Side-chain changes in a nanobody modelled against a MADF domain-containing protein

The target is a MADF domain-containing protein from Obtectomera.

Target sequence, possibly a single domain: MDKEDSIRLIQLYGSFKMLWDSKDPDHLNKSKREDCWRKISKEMKLPIPELKKKLDSLTGSYRREKSKQRKSNITGSGKDSFI

Starting nanobody, the binder and first reference, numbered sequentially along its chain: QVQLQESGGGLVMTGGSLRLSCAVSGRDSDDLSIAWFRQAPGKEREFVSGMLIIYRFTYSADSVKDRFTISRDKTKNTVYLQMNSLKPEDTAVYYCAADEDFDPGLLVDEDAYDYWGQGTQVTVSS

In silico complex, binder last:
Amino acid sequence: MDKEDSIRLIQLYGSFKMLWDSKDPDHLNKSKREDCWRKISKEMKLPIPELKKKLDSLTGSYRREKSKQRKSNITGSGKDSFI
Amino acid sequence: QVQLQESGGGLVMTGGSLRLSCAVSGRDSDDLSIAWFRQAPGKEREFVSGMLIIYRFTYSADSVKDRFTISRDKTKNTVYLQMNSLKPEDTAVYYCAADEDFDPGLLVDEDAYDYWGQGTQVTVSS
């Protein structure tokens, strides 16, 4: 996925407020969430699992999880989540 | 370190316009999400408008989305809040804030922001 596609994914995801805003009345509605993901998948022409993985990378969720793991283990050894 | 300096506040009549500036130093704004928050006297600070800069994604609170526009000048490393059709209820101290995450859900969350400006006063008179 190139830079242009990454920008498009973020913008498309951001247009569905209910997916990311916990105060949205529909945020916990599983059926409506699946509808949003189907629309994103159709527009991007990519499978939903792949889009979710890429989105986590683009939004920094992976980097945030890695930072928490580093803080809990001052000297990184075989306990890192990537081993 | 990231430092933020707001400017452009002042007194304006109802229906008027102001442009606020948030000058970013210490970091390229491409690496940041930047948002404007405001706090009126006796009220809690609230989200106004924000931008995931490198993704060119913007989001504004419903109360201002038709009147306020957030933008960025890359050469000046500065984020702007253009405020049109101002109302007395827009009177507040306006703060810019910056964060390193690009999650739309964190854009509206004041607790997600590590860097804050000192604020600029906007007063809208009738």

All structures and binding effects described here are computed, and none is measured.

Should the binder carry L52F and I54M, its affinity for the target is predicted to hold about steady. In CDR2, Leu52 only grazes the target's Ile10, whereas the larger Phe52 packs against it. Met54, like Ile54, brushes the target's Ile7. The added hydrophobic contact brings no clear benefit, and the reference is unchanged.

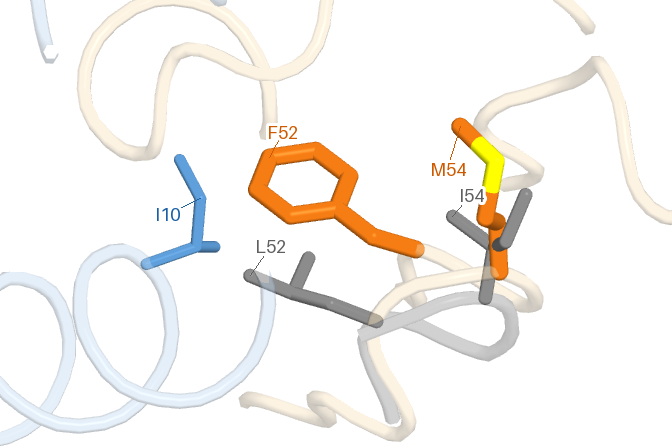
L52F and I54M beside target Ile10, with old side chains gray, new ones orange and target residues blue. Throughout, dashed lines are the polar contacts of just the one model drawn; some don't hold up in repeat predictions, and the text doesn't count them.

With L52E and F102Y, predicted binding deteriorates sharply versus the reference. Leu52 lies at the edge of the target's Ile10, and Phe102 in CDR3 packs against the target's Thr59 and shares a backbone hydrogen bond with it. The mutant has no reliable pose and is dropped. A carboxylate beside a hydrophobic residue may be costly, although the added hydroxyl at 102 could also contribute.

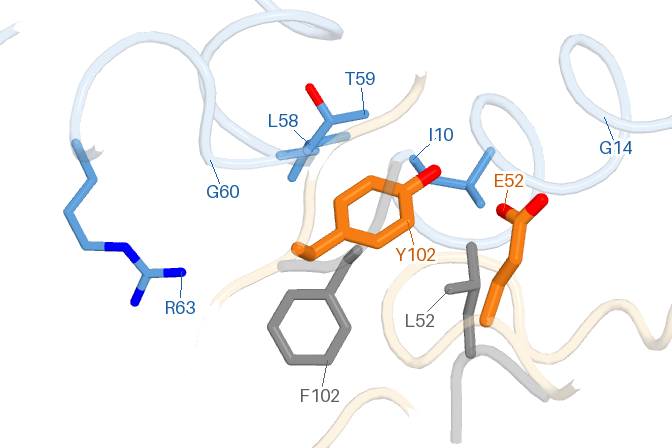
F102Y and L52E, overlaid on the reference pose, with target Ile10, Leu58, Thr59 and Arg63.

D99T and E100Q in the binder are predicted to make it bind better than the reference. Both remove a negative charge from CDR3. Position 99 makes no steady target contact before or after, and Gln100 gives up the faint contact of Glu100 with the target's Arg63. The contacts do not explain the gain, which may arise within the loop itself. This mutant becomes the reference.

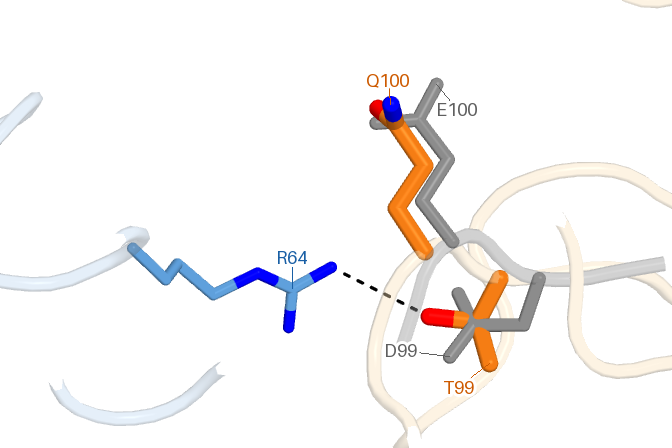
E100Q and D99T with target Arg64.

For I54V with T99D, the computation gives weaker binding to the target. The shorter Val54 still grazes the target's Ile7 but no longer reaches its Lys3, the restored Asp99 stays out of steady contact, and the pose shifts. This is consistent with a preference for an uncharged residue at 99, though the valine may share responsibility. Neither change is kept.

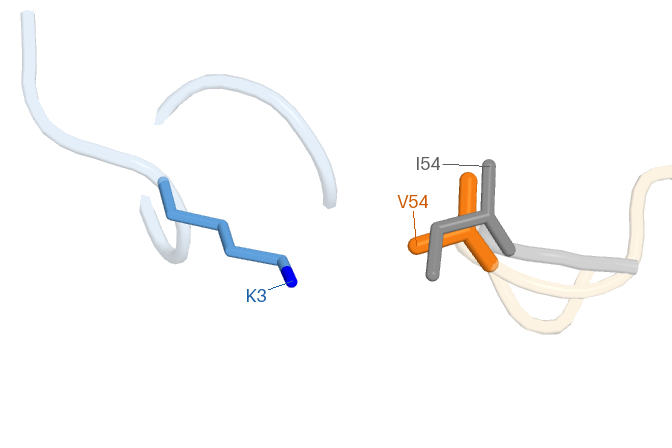
I54V with target Lys3.

Carrying Y55N and G105L, the nanobody is predicted to be a far weaker binder than the reference. Tyr55 in CDR2 packs against the target's Ile7, Ile10 and Leu58, and hydrogen bonds to the backbone of Leu58, while its own backbone bonds to the target's Gln11. Asparagine is probably too short and polar to replace it, and leucine adds bulk where Gly105 skims the target's Trp20. No dependable pose emerges, and the reference stands.

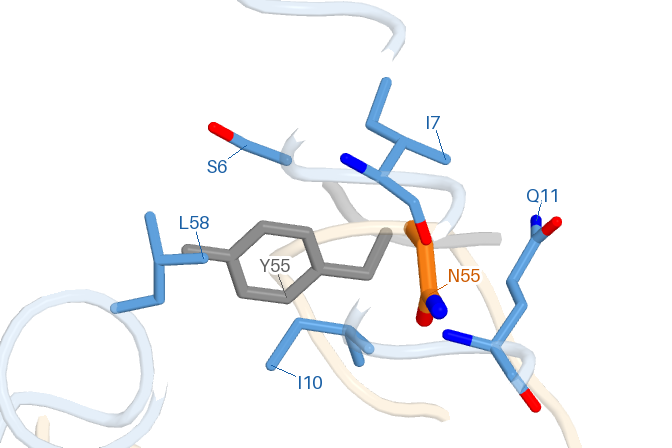
Y55N, overlaid on the reference pose, with target Ile7, Ile10, Gln11 and Leu58.

Should the binder carry L52N and P104S, its affinity is expected to fall steeply. Pro104 in CDR3 rests against the target's Tyr13 and Trp20, and Leu52 lightly touches its Ile10. Proline packs well on aromatic rings and stiffens a loop, so serine may forfeit both advantages, although Asn52 also puts a polar group near a hydrophobic surface. The mutant cannot be placed with confidence and is discarded.

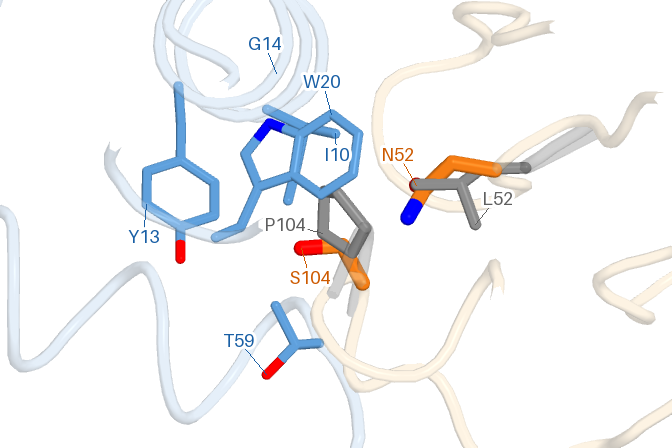
P104S and L52N, overlaid on the reference pose, with target Ile10, Tyr13 and Trp20.

With F57H and D103W, modelled binding deteriorates greatly versus the reference. Phe57 in CDR2 lies on the target's Gly14, where the absence of a side chain lets a ring approach the helix closely, and Asp103 packs against the target's Thr59. The mutant's pose is uncertain. The more polar histidine may cover the helix less well, or tryptophan may crowd CDR3, and neither is retained.

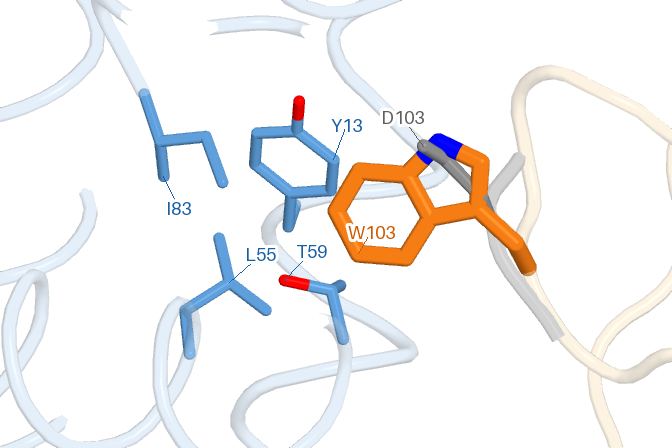
D103W with target Tyr13, Leu55 and Thr59.

I54L and Y59R in the binder are expected to make it bind much more poorly than the reference. Leu54 keeps the light contacts of Ile54 with the target's Lys3 and Ile7. Tyr59 in CDR2 packs against the target's Lys17 and Trp20, whereas Arg59 keeps Trp20, loses Lys17 and forms a salt bridge with the target's Asp21. The binder's Tyr55 also gains contact with the target's Ser6. These additions apparently do not compensate, perhaps because arginine brings a like charge near Lys17. The reference stays.

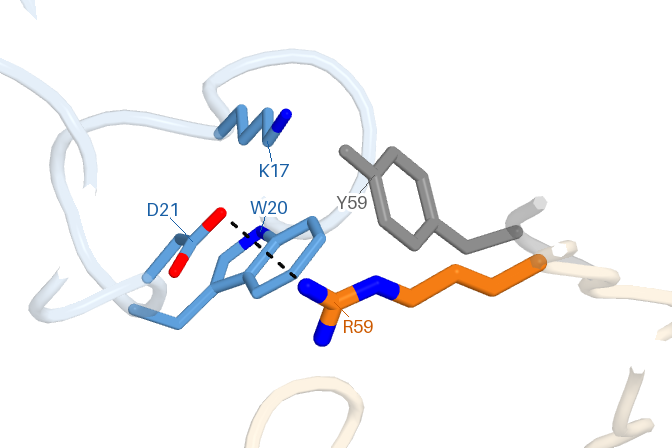
Y59R with target Lys17, Trp20 and Asp21.

For D101G with F102L, the computation gives tighter binding. Asp101 by now only skims the target's Thr59 and Arg64, and Gly101 brushes its Tyr62 instead. Leu102, like Phe102, lightly touches the target's Leu58 and Thr59. The pose shifts, and the binder's Val108 comes to pack on the target's Trp20. Smaller residues may let CDR3 settle more favorably, though neither change can be credited alone. Both are carried forward.

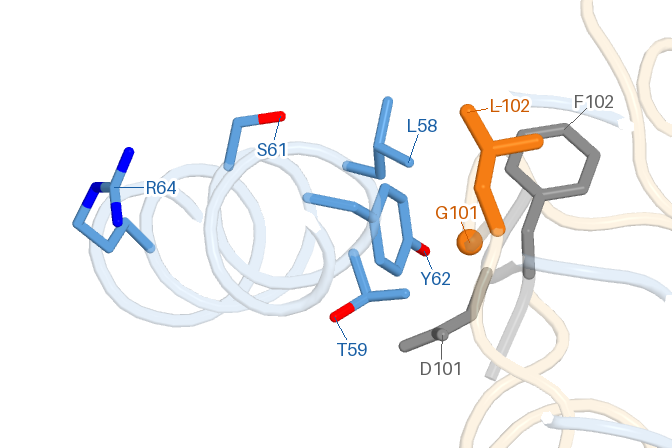
F102L and D101G with target Leu58, Thr59, Tyr62 and Arg64.

Carrying D103S, the nanobody is predicted to be a stronger binder than the reference. Asp103 packs against the target's Thr59 and forms a salt bridge with its Arg63, while Ser103 keeps only the packing. This single change therefore helps despite removing an ion pair, possibly because partly burying the carboxylate costs more than the bridge returns. Ser103 joins the reference.

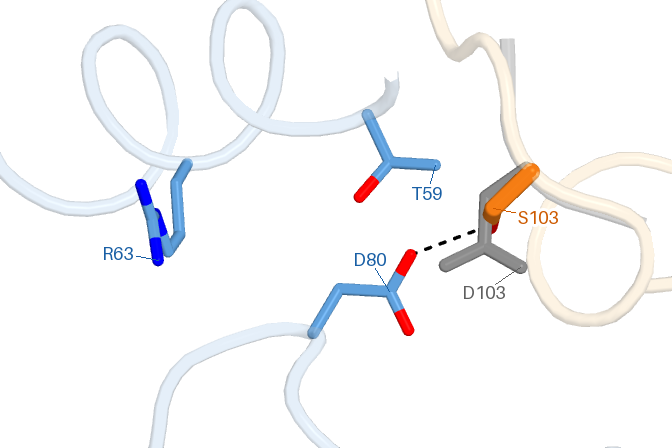
D103S with target Thr59, Arg63 and Asp80.

Should the binder carry L52I and F57Y, its affinity is predicted to rise. Ile52 loses the marginal contact of Leu52 with the target's Ile10. Tyr57 preserves the packing of Phe57 on the target's Gln11 and Gly14 and adds a hydrogen bond to the Gly14 backbone. That bond is a plausible source of the gain, though the two changes are not separated. The pair is adopted.

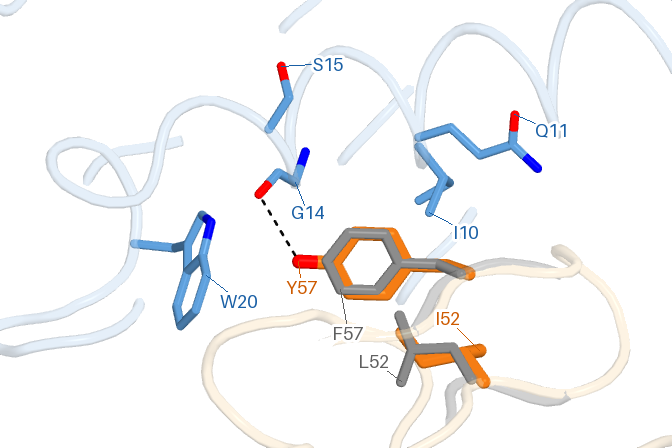
F57Y and L52I with target Ile10, Gln11 and Gly14.

With Y55M and R56N, predicted binding deteriorates severely versus the reference. Methionine is hydrophobic but lacks the ring and hydroxyl that Tyr55 presents to the target's Ile7, Ile10 and Leu58. Arg56 forms a salt bridge with the target's Glu4 and packs along its Ile7, roles for which the short, neutral asparagine seems ill suited. With both neighbors altered, no trustworthy pose is found, and the reference stands.

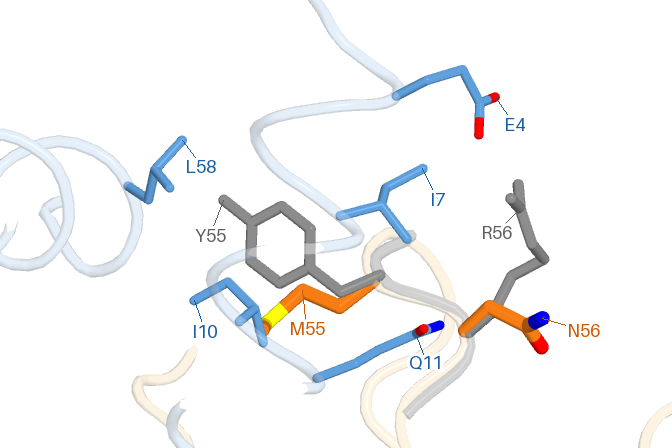
Y55M and R56N, overlaid on the reference pose, with target Glu4, Ile7, Ile10 and Leu58.

Y55V and S103T in the binder are predicted to leave it binding far more poorly than the reference. Valine has neither the reach of Tyr55 nor a group to bond with the backbone of the target's Leu58. Threonine adds just a methyl group where Ser103 meets the target's Thr59, making the lost tyrosine the likelier cause. The mutant lacks a well-defined pose and is set aside.

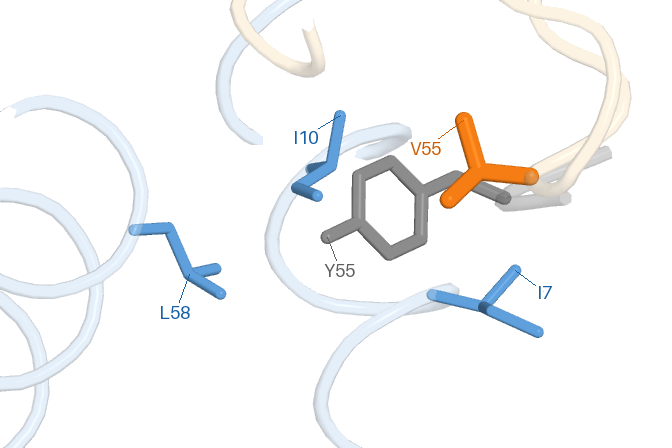
Y55V with target Ile7, Ile10 and Leu58.

For S103H, the computation gives essentially unaltered binding. His103 retains the contact of Ser103 with the target's Thr59, packs on its Tyr13 and Tyr62, and hydrogen bonds to Tyr13. In the shifted pose, the binder's Leu106 meets the target's Glu65, and its Asp109 forms a salt bridge with target Lys66 and a hydrogen bond with target Gln69. The binder's Pro104, however, leaves the target's Gly14. More contacts yield no net advantage, and serine is kept.

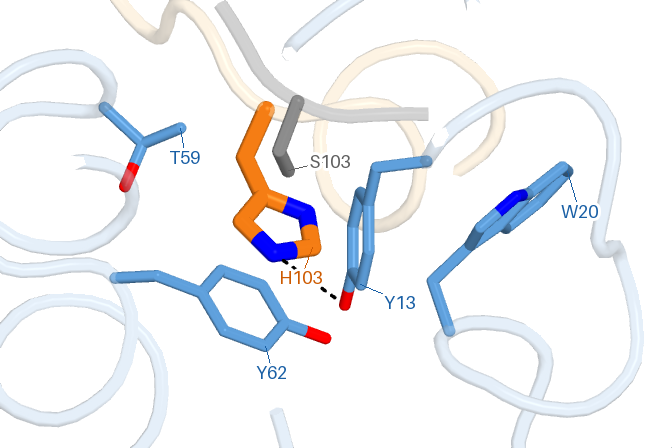
S103H with target Tyr13, Trp20, Thr59 and Tyr62.

Carrying Y59M, the nanobody is expected to be a weaker binder than the reference. Met59 still packs on the target's Trp20 but loses the contact of Tyr59 with its Lys17, and the pose shifts. Arginine at this position loses the same contact, which suggests that the broad ring is needed to cover both residues. Tyr59 is retained.

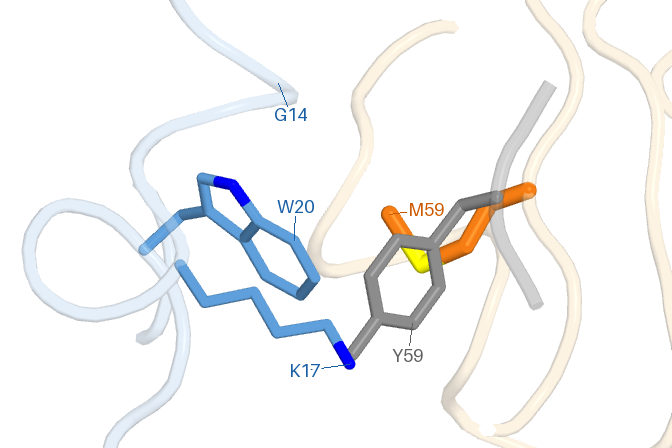
Y59M with target Gly14, Lys17 and Trp20.

Should the binder carry L106V, its affinity is expected to stay about level. Neither leucine nor valine at this CDR3 position contacts the target steadily, so the shorter side chain seems to cost little, even though the pose moves. The reference keeps Leu106.

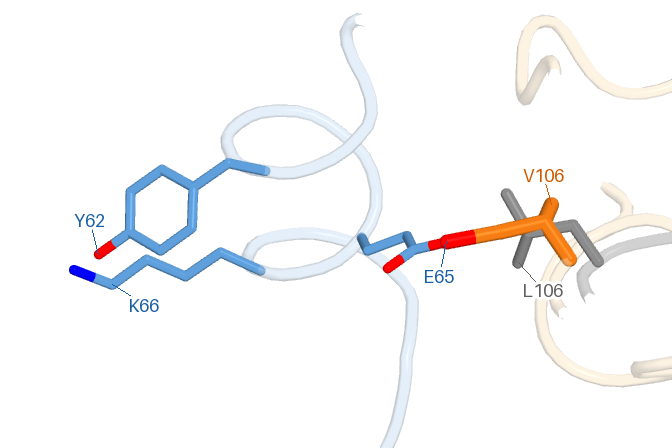
L106V with target Tyr62, Glu65 and Lys66.

With Y57K and D109G, modelled binding deteriorates drastically versus the reference. A flexible, charged lysine replaces the ring that covers the target's Gln11 and Gly14 and the hydroxyl that bonds to the Gly14 backbone. Asp109 has no steady target contact, although glycine there could loosen CDR3. The mutant finds no convincing pose and is not kept.

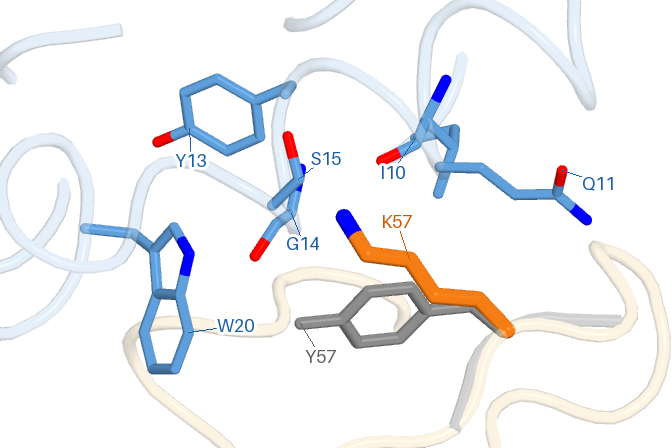
Y57K, overlaid on the reference pose, with target Gln11, Gly14 and Ser15.

Y57F and G105P in the binder are predicted to make it bind much more weakly than the reference. Phe57 stays on the target's Gly14 but loses the hydrogen bond and the packing on its Gln11. Pro105 packs on the target's Tyr13 and Trp20, where Gly105 only brushes Trp20, and Pro104 reaches the target's Ile10. The pose shifts, and Tyr55 loses both its packing and its hydrogen bond with the target's Leu58. Since earlier references tolerate Phe57, the rigid proline may be what displaces the binder. Both changes are dropped.

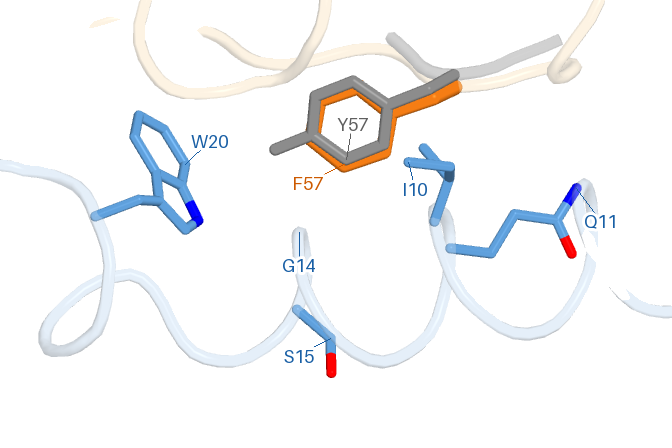
Y57F with target Ile10, Gln11 and Gly14.

For Y55L with G101D, the computation gives far weaker binding. Leucine suits the hydrophobic character of the target's Ile7, Ile10 and Leu58 but cannot supply the side-chain hydrogen bond of Tyr55. Asp101 returns a charge where Gly101 grazes the target's Tyr62. As with every other replacement of Tyr55, the pose is unreliable, and the reference is unchanged.

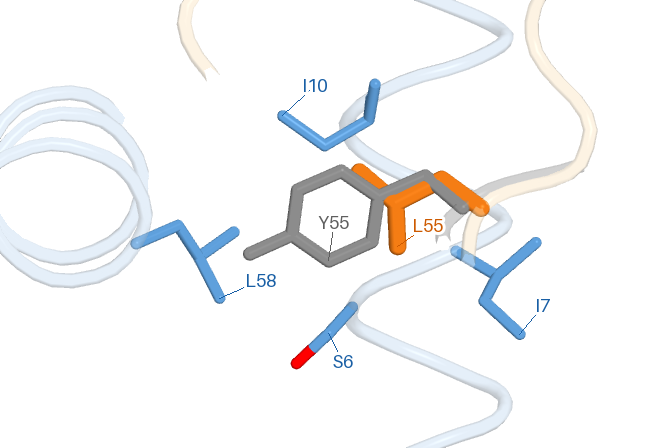
Y55L with target Ser6, Ile7, Ile10 and Leu58.

The best design overall carries L52I, F57Y, D99T, E100Q, D101G, F102L and D103S. It is predicted to bind far better than the starting nanobody, with a confidently modelled interface.

Final sequence: QVQLQESGGGLVMTGGSLRLSCAVSGRDSDDLSIAWFRQAPGKEREFVSGMIIIYRYTYSADSVKDRFTISRDKTKNTVYLQMNSLKPEDTAVYYCAATQGLSPGLLVDEDAYDYWGQGTQVTVSS

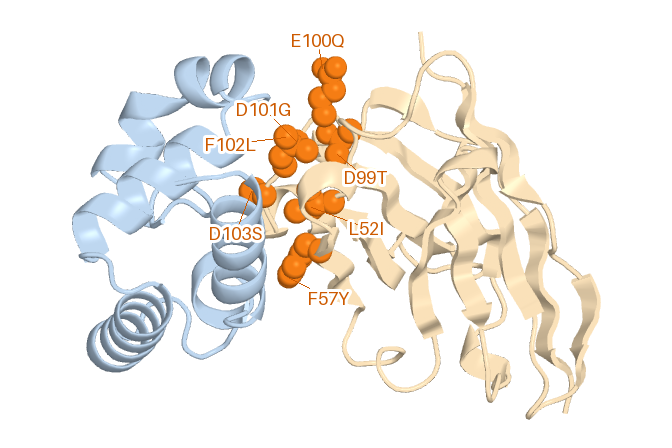
The final complex, with the target pale blue, the binder pale orange and side chains that differ from the start as orange spheres.

Against this target, the predictions favor an interface led by CDR2. The binder's Tyr55 covers the target's Ile7, Ile10 and Leu58 and bonds to the Leu58 backbone, and its long, cationic Arg56 pairs with target Glu4. Tyrosine is also favored at binder position 57, over target Gln11 and Gly14, and at 59, across target Lys17 and Trp20. The framework's Asp62 adds a salt bridge to that lysine. In CDR3, the favored design sets Pro104 against the target's Tyr13, Gly14 and Trp20, and Val108 against Trp20. Serine or histidine suits position 103, beside target Thr59, and uncharged residues are favored from 99 to 102.

The predictions argue against aspartate at binder position 103 and methionine at 59. On the less direct evidence of paired changes, they also disfavor non-aromatic residues at 55 and 57, polar residues at 52, and replacing Pro104 or Gly105. Extra contacts and salt bridges do not by themselves improve predicted binding, particularly when they come at the expense of the CDR2 tyrosines' contacts.